The starting design was a 66-residue minibinder whose two helices lay against a mostly helical face of the YhcG N-terminal domain-containing protein from Melaminivora suipulveris.

Target sequence: MATDVLGHRHPEAALLGELRELIAQARQHVAQTANSTLTLLYWRVGTRIQREVLQDGRADYGAQIVATVSRQLVREYGQGFGVRSLRRMIQFAEGFADEAVAATLARVRKSAPGGFGDA

Starting binder: SMTLPEQLNEAIEQTLAWEKRGGDLVDEEKAGNTSPEIRRQIEEAGNRYDAAMDRQPAVVAKLVAQ

This is the structural model for those sequences.
């Protein structure tokens, strides 16, 4: 309980401080959880396109499929799926095994402050 | 100093922010504003977006190495 200079208790000040901390930590947890999920999404998009390209084996097919998919995804989800973005997601996928990325981002989500956990 | 999870969060937030900025500028250009200044702003937003996107795998690499 917070007290003033005369020793009187100001319970609303202590309550507000504790509530502010709870709110800040929960907001940070939500942001880190959502953002780590977006990073995983980008990796999974890159992986799926890379697999498609490798199954065909032609270089011109890879450029064609990226352009076609980008055109559709940009209409539905915006410029974050433009050709240059998809190529970066493919490059991202080339650098990492699936289990490493998924496990790493799961650890990031579980370590985010302000989560209420399973208990 | 920022933890690696905080760096990843920042990289994603910057990616989204520059995507929105670039998209808004492109929409403005399509609506009739074709000044040289808007073209420079679109190019800068694209460069900033690319940098933020590239930070994501860089931070993930550090997280994997832990």
């Amino acid at each position: 309980m917070a007290t003033d200079v005369l020793g009187h208790r100001h319970p609303e000040a202590a309550l507000l401080g504790e509530l502010r901390e709870l709110i800040a930590q929960a907001r940070q947890h939500v942001a880190q959880t959502a953002n780590s999920t977006l990073t995983l999404l980008y990796w999974r998009v890159g992986t799926r396109i890379q697999r498609e390209v490798l199954q065909d084996g032609r270089a011109d097919y890879g450029a064609q499929i990226v352009a076609t998919v980008s055109r559709q995804l940009v209409r539905e989800y915006g410029q974050g799926f433009g050709v240059r973005s998809l190529r970066r997601m493919i490059q991202f996928a080339e650098g990492f095994a699936d289990e490493a990325v998924a496990a790493t981002l799961a650890r990031v989500r579980k370590s985010a402050p302000g989560g209420f956990g399973d208990a | 100093s920022m933890t690696l999870p905080e760096q990843l969060n920042e990289a994603i937030e910057q990616t989204l922010a520059w995507e929105k900025r670039g998209g808004d500028l492109v929409d403005e250009e399509k609506a009739g504003n074709t000044s040289p200044e808007i073209r420079r702003q679109i190019e800068e937003a694209g460069n900033r977006y690319d940098a933020a996107m590239d930070r994501q795998p860089a931070v993930v690499a550090k997280l994997v190495a832990q």

All structures and outcomes here were computed, and none has been checked by experiment. On the binder's first helix, P5 rested on target V108, N9 and I12 sat around target N35, and E19 reached the target's Q79–G80 loop. The second helix paired D50 and D54 with the target's basic patch at R84 and R88, then laid P57, V60, A61, L63 and V64 along a largely hydrophobic stretch from target F92 to V108.

The first candidate was E6L/E19D. Binder E6 only grazed target Q28 and Q32, while E19 lay against target Q79 and G80 and hydrogen-bonded to the G80 backbone. Computed binding fell sharply, and the variant could not be placed reliably. Aspartate may be too short to reach the loop, though the leucine could also have contributed.

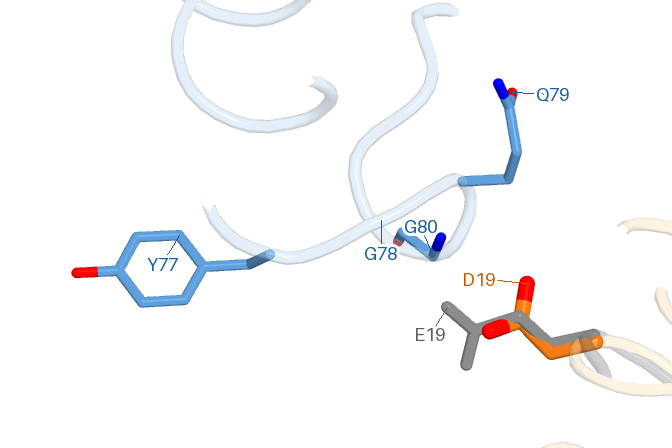
E19D overlaid on the parent's pose near target Q79 and G80, with the old side chain gray, the new one orange and target residues blue. These views use one predicted model apiece and draw its polar contacts as dashes; the description keeps to bonds found in a majority of the models.

Y49W changed a second-helix tyrosine that touched and hydrogen-bonded to target S85. This was a predicted gain, and it became the parent. The tryptophan gave up the hydrogen bond but covered both S85 and target R88, and binder N47 picked up a hydrogen bond to target R84. The broader ring probably offered a better surface for the long arginine side chain.

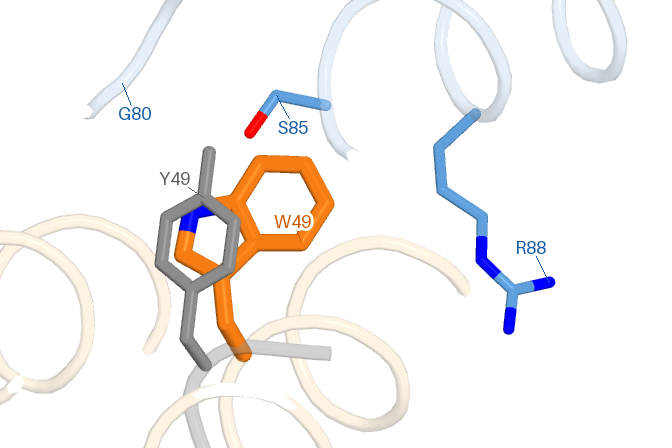
Y49W beside target G80, S85 and R88.

Further along that helix, P57F replaced a proline lying against target F92 and F96. The calculation strongly disfavored it, returning no dependable pose. An aromatic ring seems a natural partner for two phenylalanines, and the contacts do not explain the loss.

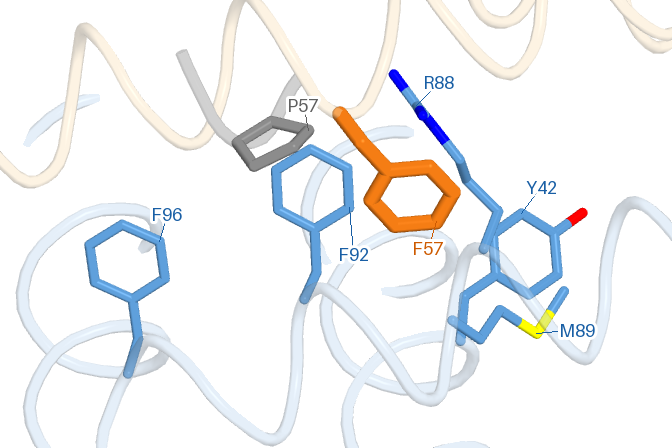
P57F among target Y42, R88, M89, F92 and F96.

N47D/W49R/P57F combined that swap with changes to N47, the hydrogen-bond partner of target R84, and W49, which covered target S85 and R88. The candidate was expected to be a stronger binder, and all three swaps were carried forward. D47 formed a salt bridge with R84, R49 hydrogen-bonded to S85, and F57 settled among target Y42, R88, M89 and F92. The effect of F57 evidently depended on its company. Perhaps removing the tryptophan or adding the salt bridge let the helix seat the ring, but the two cannot be separated.

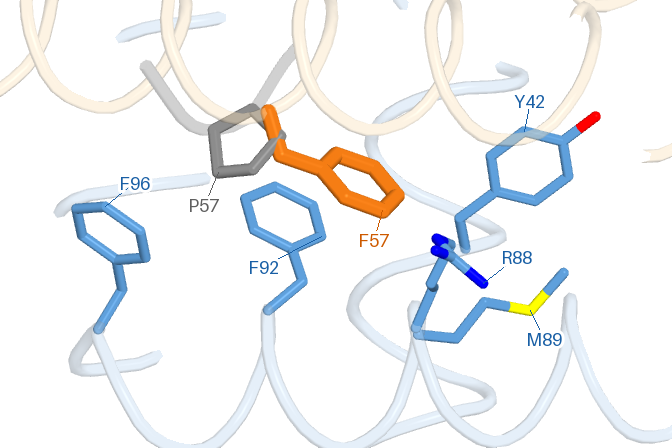
P57F, from the triple swap, with target Y42, R88, M89 and F92.

F57Q/V60F moved the aromatic ring a turn along the helix, from that pocket to the place where V60 touched target F92. Computed binding went down. F60 spread across target T39, F92, F96, V101, T104 and L105, while Q57 kept F92 and hydrogen-bonded to the target R88 backbone. The wider contact apparently did not repay the loss of the ring at 57, or else it crowded the interface.

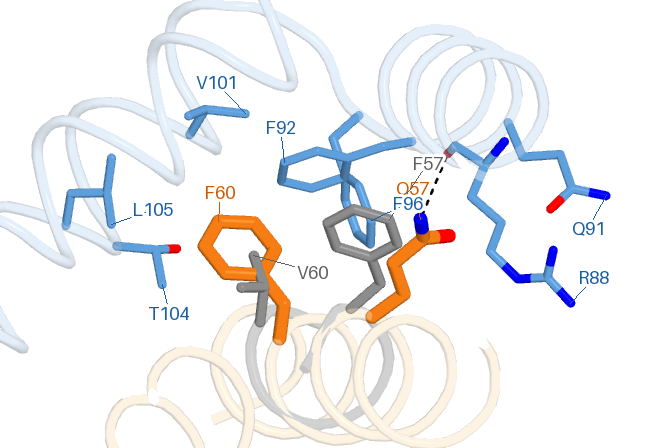
F57Q and V60F facing target R88, F92, F96, V101 and L105.

D50A removed the carboxylate that bridged target R84 and R88. By the model, this candidate was less likely to bind. Alanine still touched R88, but both salt bridges were gone, and binder M53 came off target Y42. As a lone swap, it is good evidence that negative charge is useful between these arginines.

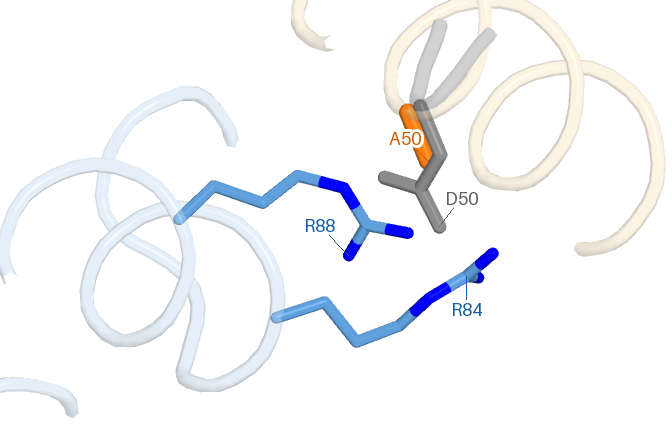
D50A with target R84 and R88.

In A61N, a small side chain resting on target F96 became an amide. The result was a predicted loss. Asparagine kept the same contact, so the cost may have come from holding a polar group against a hydrophobic ring, or from its poorer fit to a helix.

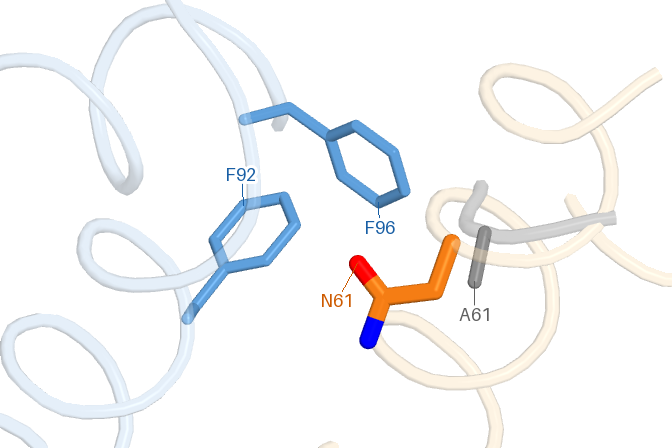
A61N next to target F92 and F96.

N9T/F57I/V60L altered both helices. N9 had hydrogen-bonded to target N35, F57 had filled the pocket between target Y42 and F92, and V60 had leaned on F92. A much weaker binder was predicted, with no trustworthy placement. Threonine and isoleucine both branch close to the backbone and reach less far than the residues they replaced, which may have hurt, although no one swap can be blamed.

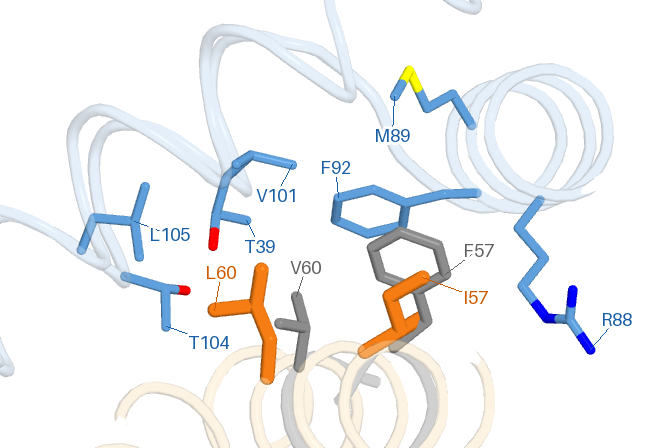
F57I and V60L near target M89, F92, V101 and L105.

Near the binder's C-terminus, L63Y replaced a leucine lying on target T104 and V108. Computed binding dropped steeply. Tyrosine touched the same residues, and binder D54 lost its packing against target R88. That seems little for so large an effect, but a long ring with a polar tip may suit this patch poorly.

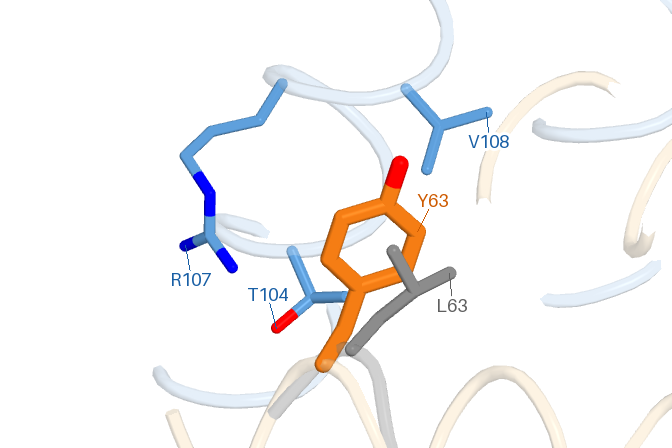
L63Y against target T104, R107 and V108.

P5I/E19F/R49F put large hydrophobic groups where P5 met target V108, E19 bonded to the target G80 backbone and R49 bonded to target S85. It was heavily disfavored by the calculation, and its pose was unresolved. Neither phenylalanine side chain could supply the old hydrogen bond. Still, tryptophan had done without one at 49, so the trouble may lie at 19 or 5.

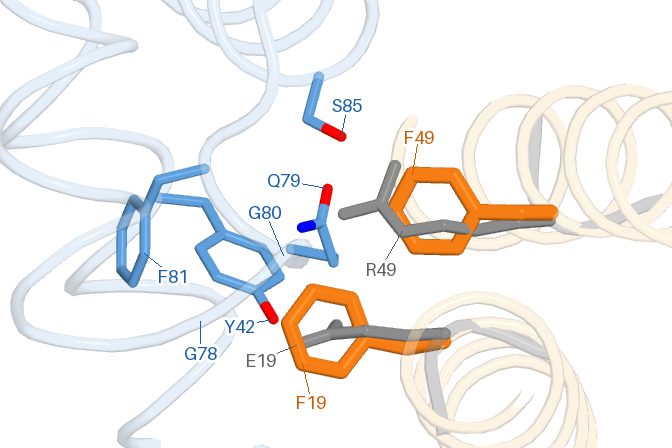
E19F and R49F superimposed on the parent's pose, with target Q79, G80 and S85.

G23Y/F57Y added a ring at a glycine that just brushed target Q79, and a hydroxyl to the phenylalanine enclosed by target Y42, R88, M89 and F92. The predicted loss was large, and no convincing complex emerged. The pocket may have no room or partner for a hydroxyl, or the tyrosine at 23 may have crowded the loop.

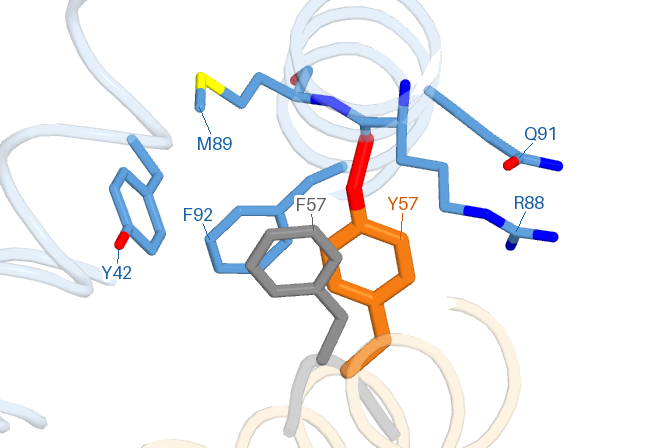
F57Y surrounded by target Y42, R88, M89 and F92.

Next came E13L/D50E. E13 lay at the fringe of target A31 and N35, and D50 held target R84 and R88. The model made this candidate far less likely to bind and could not settle on a pose. Since glutamate preserves the charge at 50, side-chain length may matter there too, unless the leucine at 13 was responsible.

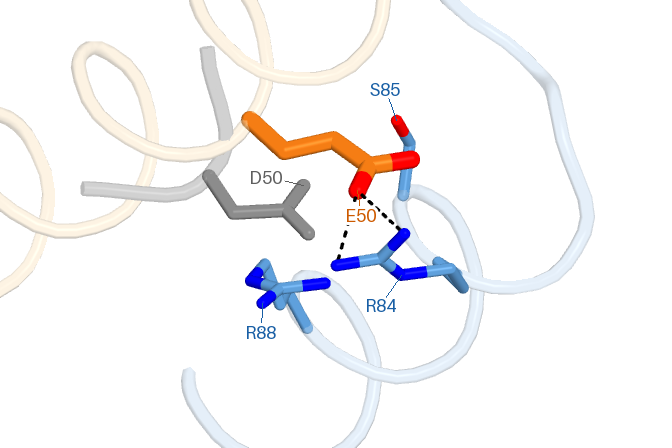
D50E alongside target R84, S85 and R88.

I12E/A52L placed a charge where I12 had contacted target N35 and L38, and enlarged an alanine with no lasting target contact. The calculation disfavored the pair. E12 hydrogen-bonded to the backbone of target S36, T37 and T39, while L52 stayed out of the interface. Contacts shifted elsewhere, with binder L16 meeting target V30 and E19 losing its packing on target G80. Satisfying the carboxylate may have pulled the binder into a poorer position.

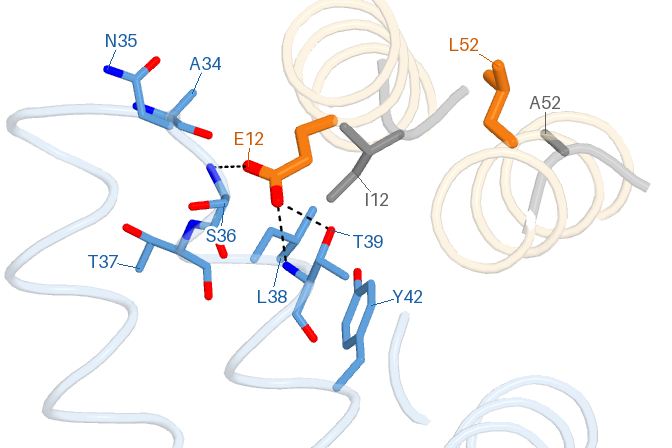
I12E and A52L, with target N35, S36, T37, L38 and T39.

L8F enlarged a first-helix leucine that scarcely reached target T39, L105 and V108. Computed binding went up, and this candidate became the parent. The phenylalanine lay properly against those residues and also against target N35 and S36, although binder Q56 left target Y42. The ring most likely filled a space that leucine had left partly empty.

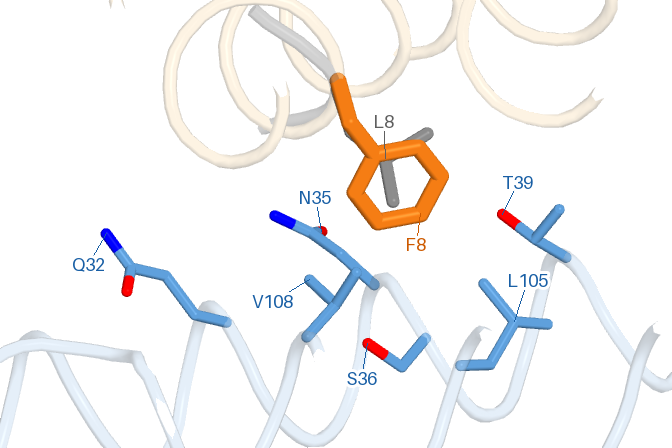
L8F among target N35, S36, T39, L105 and V108.

N9Y/I12M/E13M changed the group around target N35, to which N9 and E13 now both hydrogen-bonded and on which I12 rested. N9 also touched target Q32. The candidate was expected to bind much more weakly, and it had no reliable pose. Trading compact polar partners for bulkier, greasier ones plausibly left the N35 amide unsatisfied.

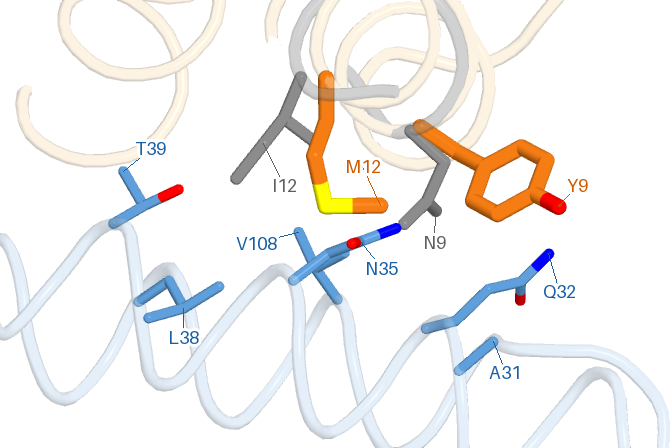
N9Y and I12M laid onto the parent's pose near target Q32, N35 and L38.

N9D/G46A gave a charge to the asparagine beside target Q32 and N35, and a methyl group to a glycine whose backbone bonded to target R84. The calculation favored it, and both swaps were kept. D9 retained the old contacts and added a salt bridge to target R109. A46 only skimmed R84, but binder E43 now paired with that arginine. The new charge pairs are a likely explanation, and alanine may also have steadied the helix.

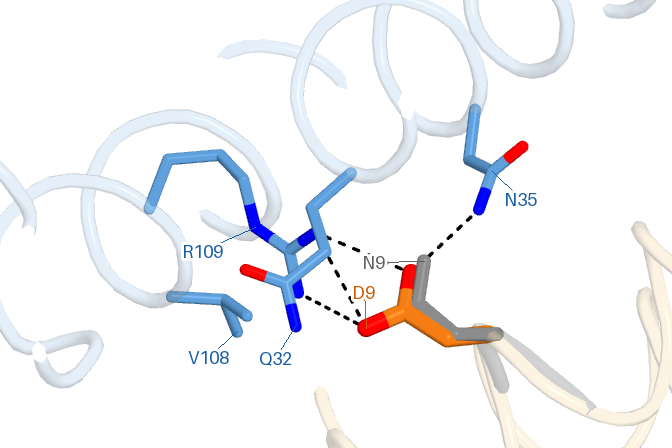
N9D with target Q32, N35, V108 and R109.

E13S/F57I/Q66Y involved the glutamate bonded to target N35, the ring against target Y42, R88 and F92, and the terminal glutamine just touching target R107. A large predicted loss followed. S13 had no steady contact, I57 kept only F92, and Y66 remained peripheral. Binder D9 also lost its bridge to target R109. New hydrogen bonds appeared elsewhere, but they seemingly could not make up for the shorter side chains at 13 and 57.

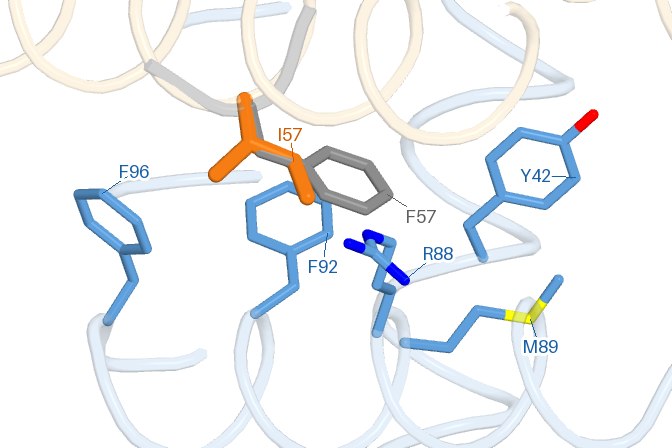
F57I facing target Y42, R88 and F92.

I12V/L63F/V64L trimmed the side chain on target N35 and enlarged L63, which met target R107 and V108, and V64, which met target F96 and T104. By the model, binding became less likely. The new residues kept those contacts, with F63 adding T104 and L64 adding target A100, but the first helix lost its links from P5, D9 and E13 to target V108, R109 and N35, respectively. Extra bulk at the end of the second helix may have levered the first away.

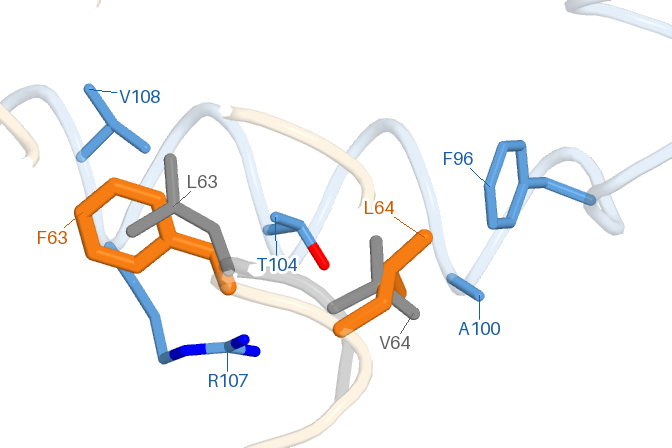
L63F and V64L near target F96, A100, T104, R107 and V108.

The best design overall came from the N9D/G46A candidate and carried L8F/N9D/G46A/N47D/Y49R/P57F relative to the start. It was expected to be a much stronger binder than the starting design, and its interface was modelled with confidence.

Final binder: SMTLPEQFDEAIEQTLAWEKRGGDLVDEEKAGNTSPEIRRQIEEAADRRDAAMDRQFAVVAKLVAQ

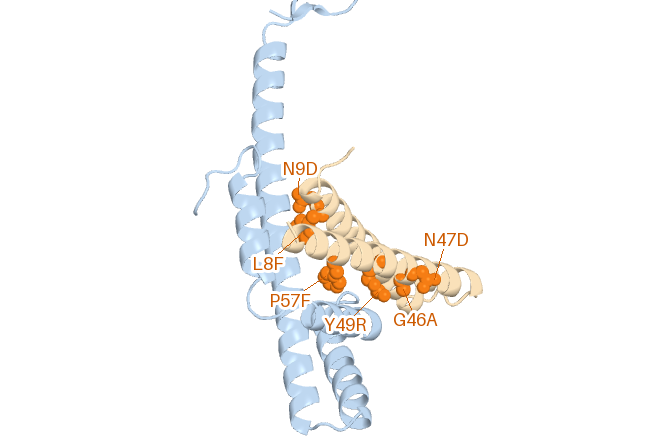
The final complex, with the target pale blue, the binder pale orange and side chains that differ from the start as orange spheres.

For this target, the predictions favor a binder with a hydrophobic centre flanked by acids. The centre uses phenylalanine at 8, against target T39 and L105, and at 57, between target Y42, R88 and F92, although the latter was favored only once D47 and R49 came with it. Binder E43, D47, D50 and D54 meet target R84 and R88, with the clearest evidence for D50, and binder D9 reaches target R109. The favored designs also kept polar groups at 9 and 13 by target N35, isoleucine at 12, and glutamate at 19 by the target loop.

Along the end of the second helix, the predictions favor modest aliphatic side chains at 60, 61, 63 and 64. They argue directly against an amide at 61, tyrosine at 63 and alanine at 50. Less certainly, because the swaps came in groups, they argue against a charge at 12, added bulk at 60 or 64, and replacing the phenylalanine at 57. Several disfavored candidates made new contacts while giving up established ones, so a new contact needs to be weighed against what it displaces.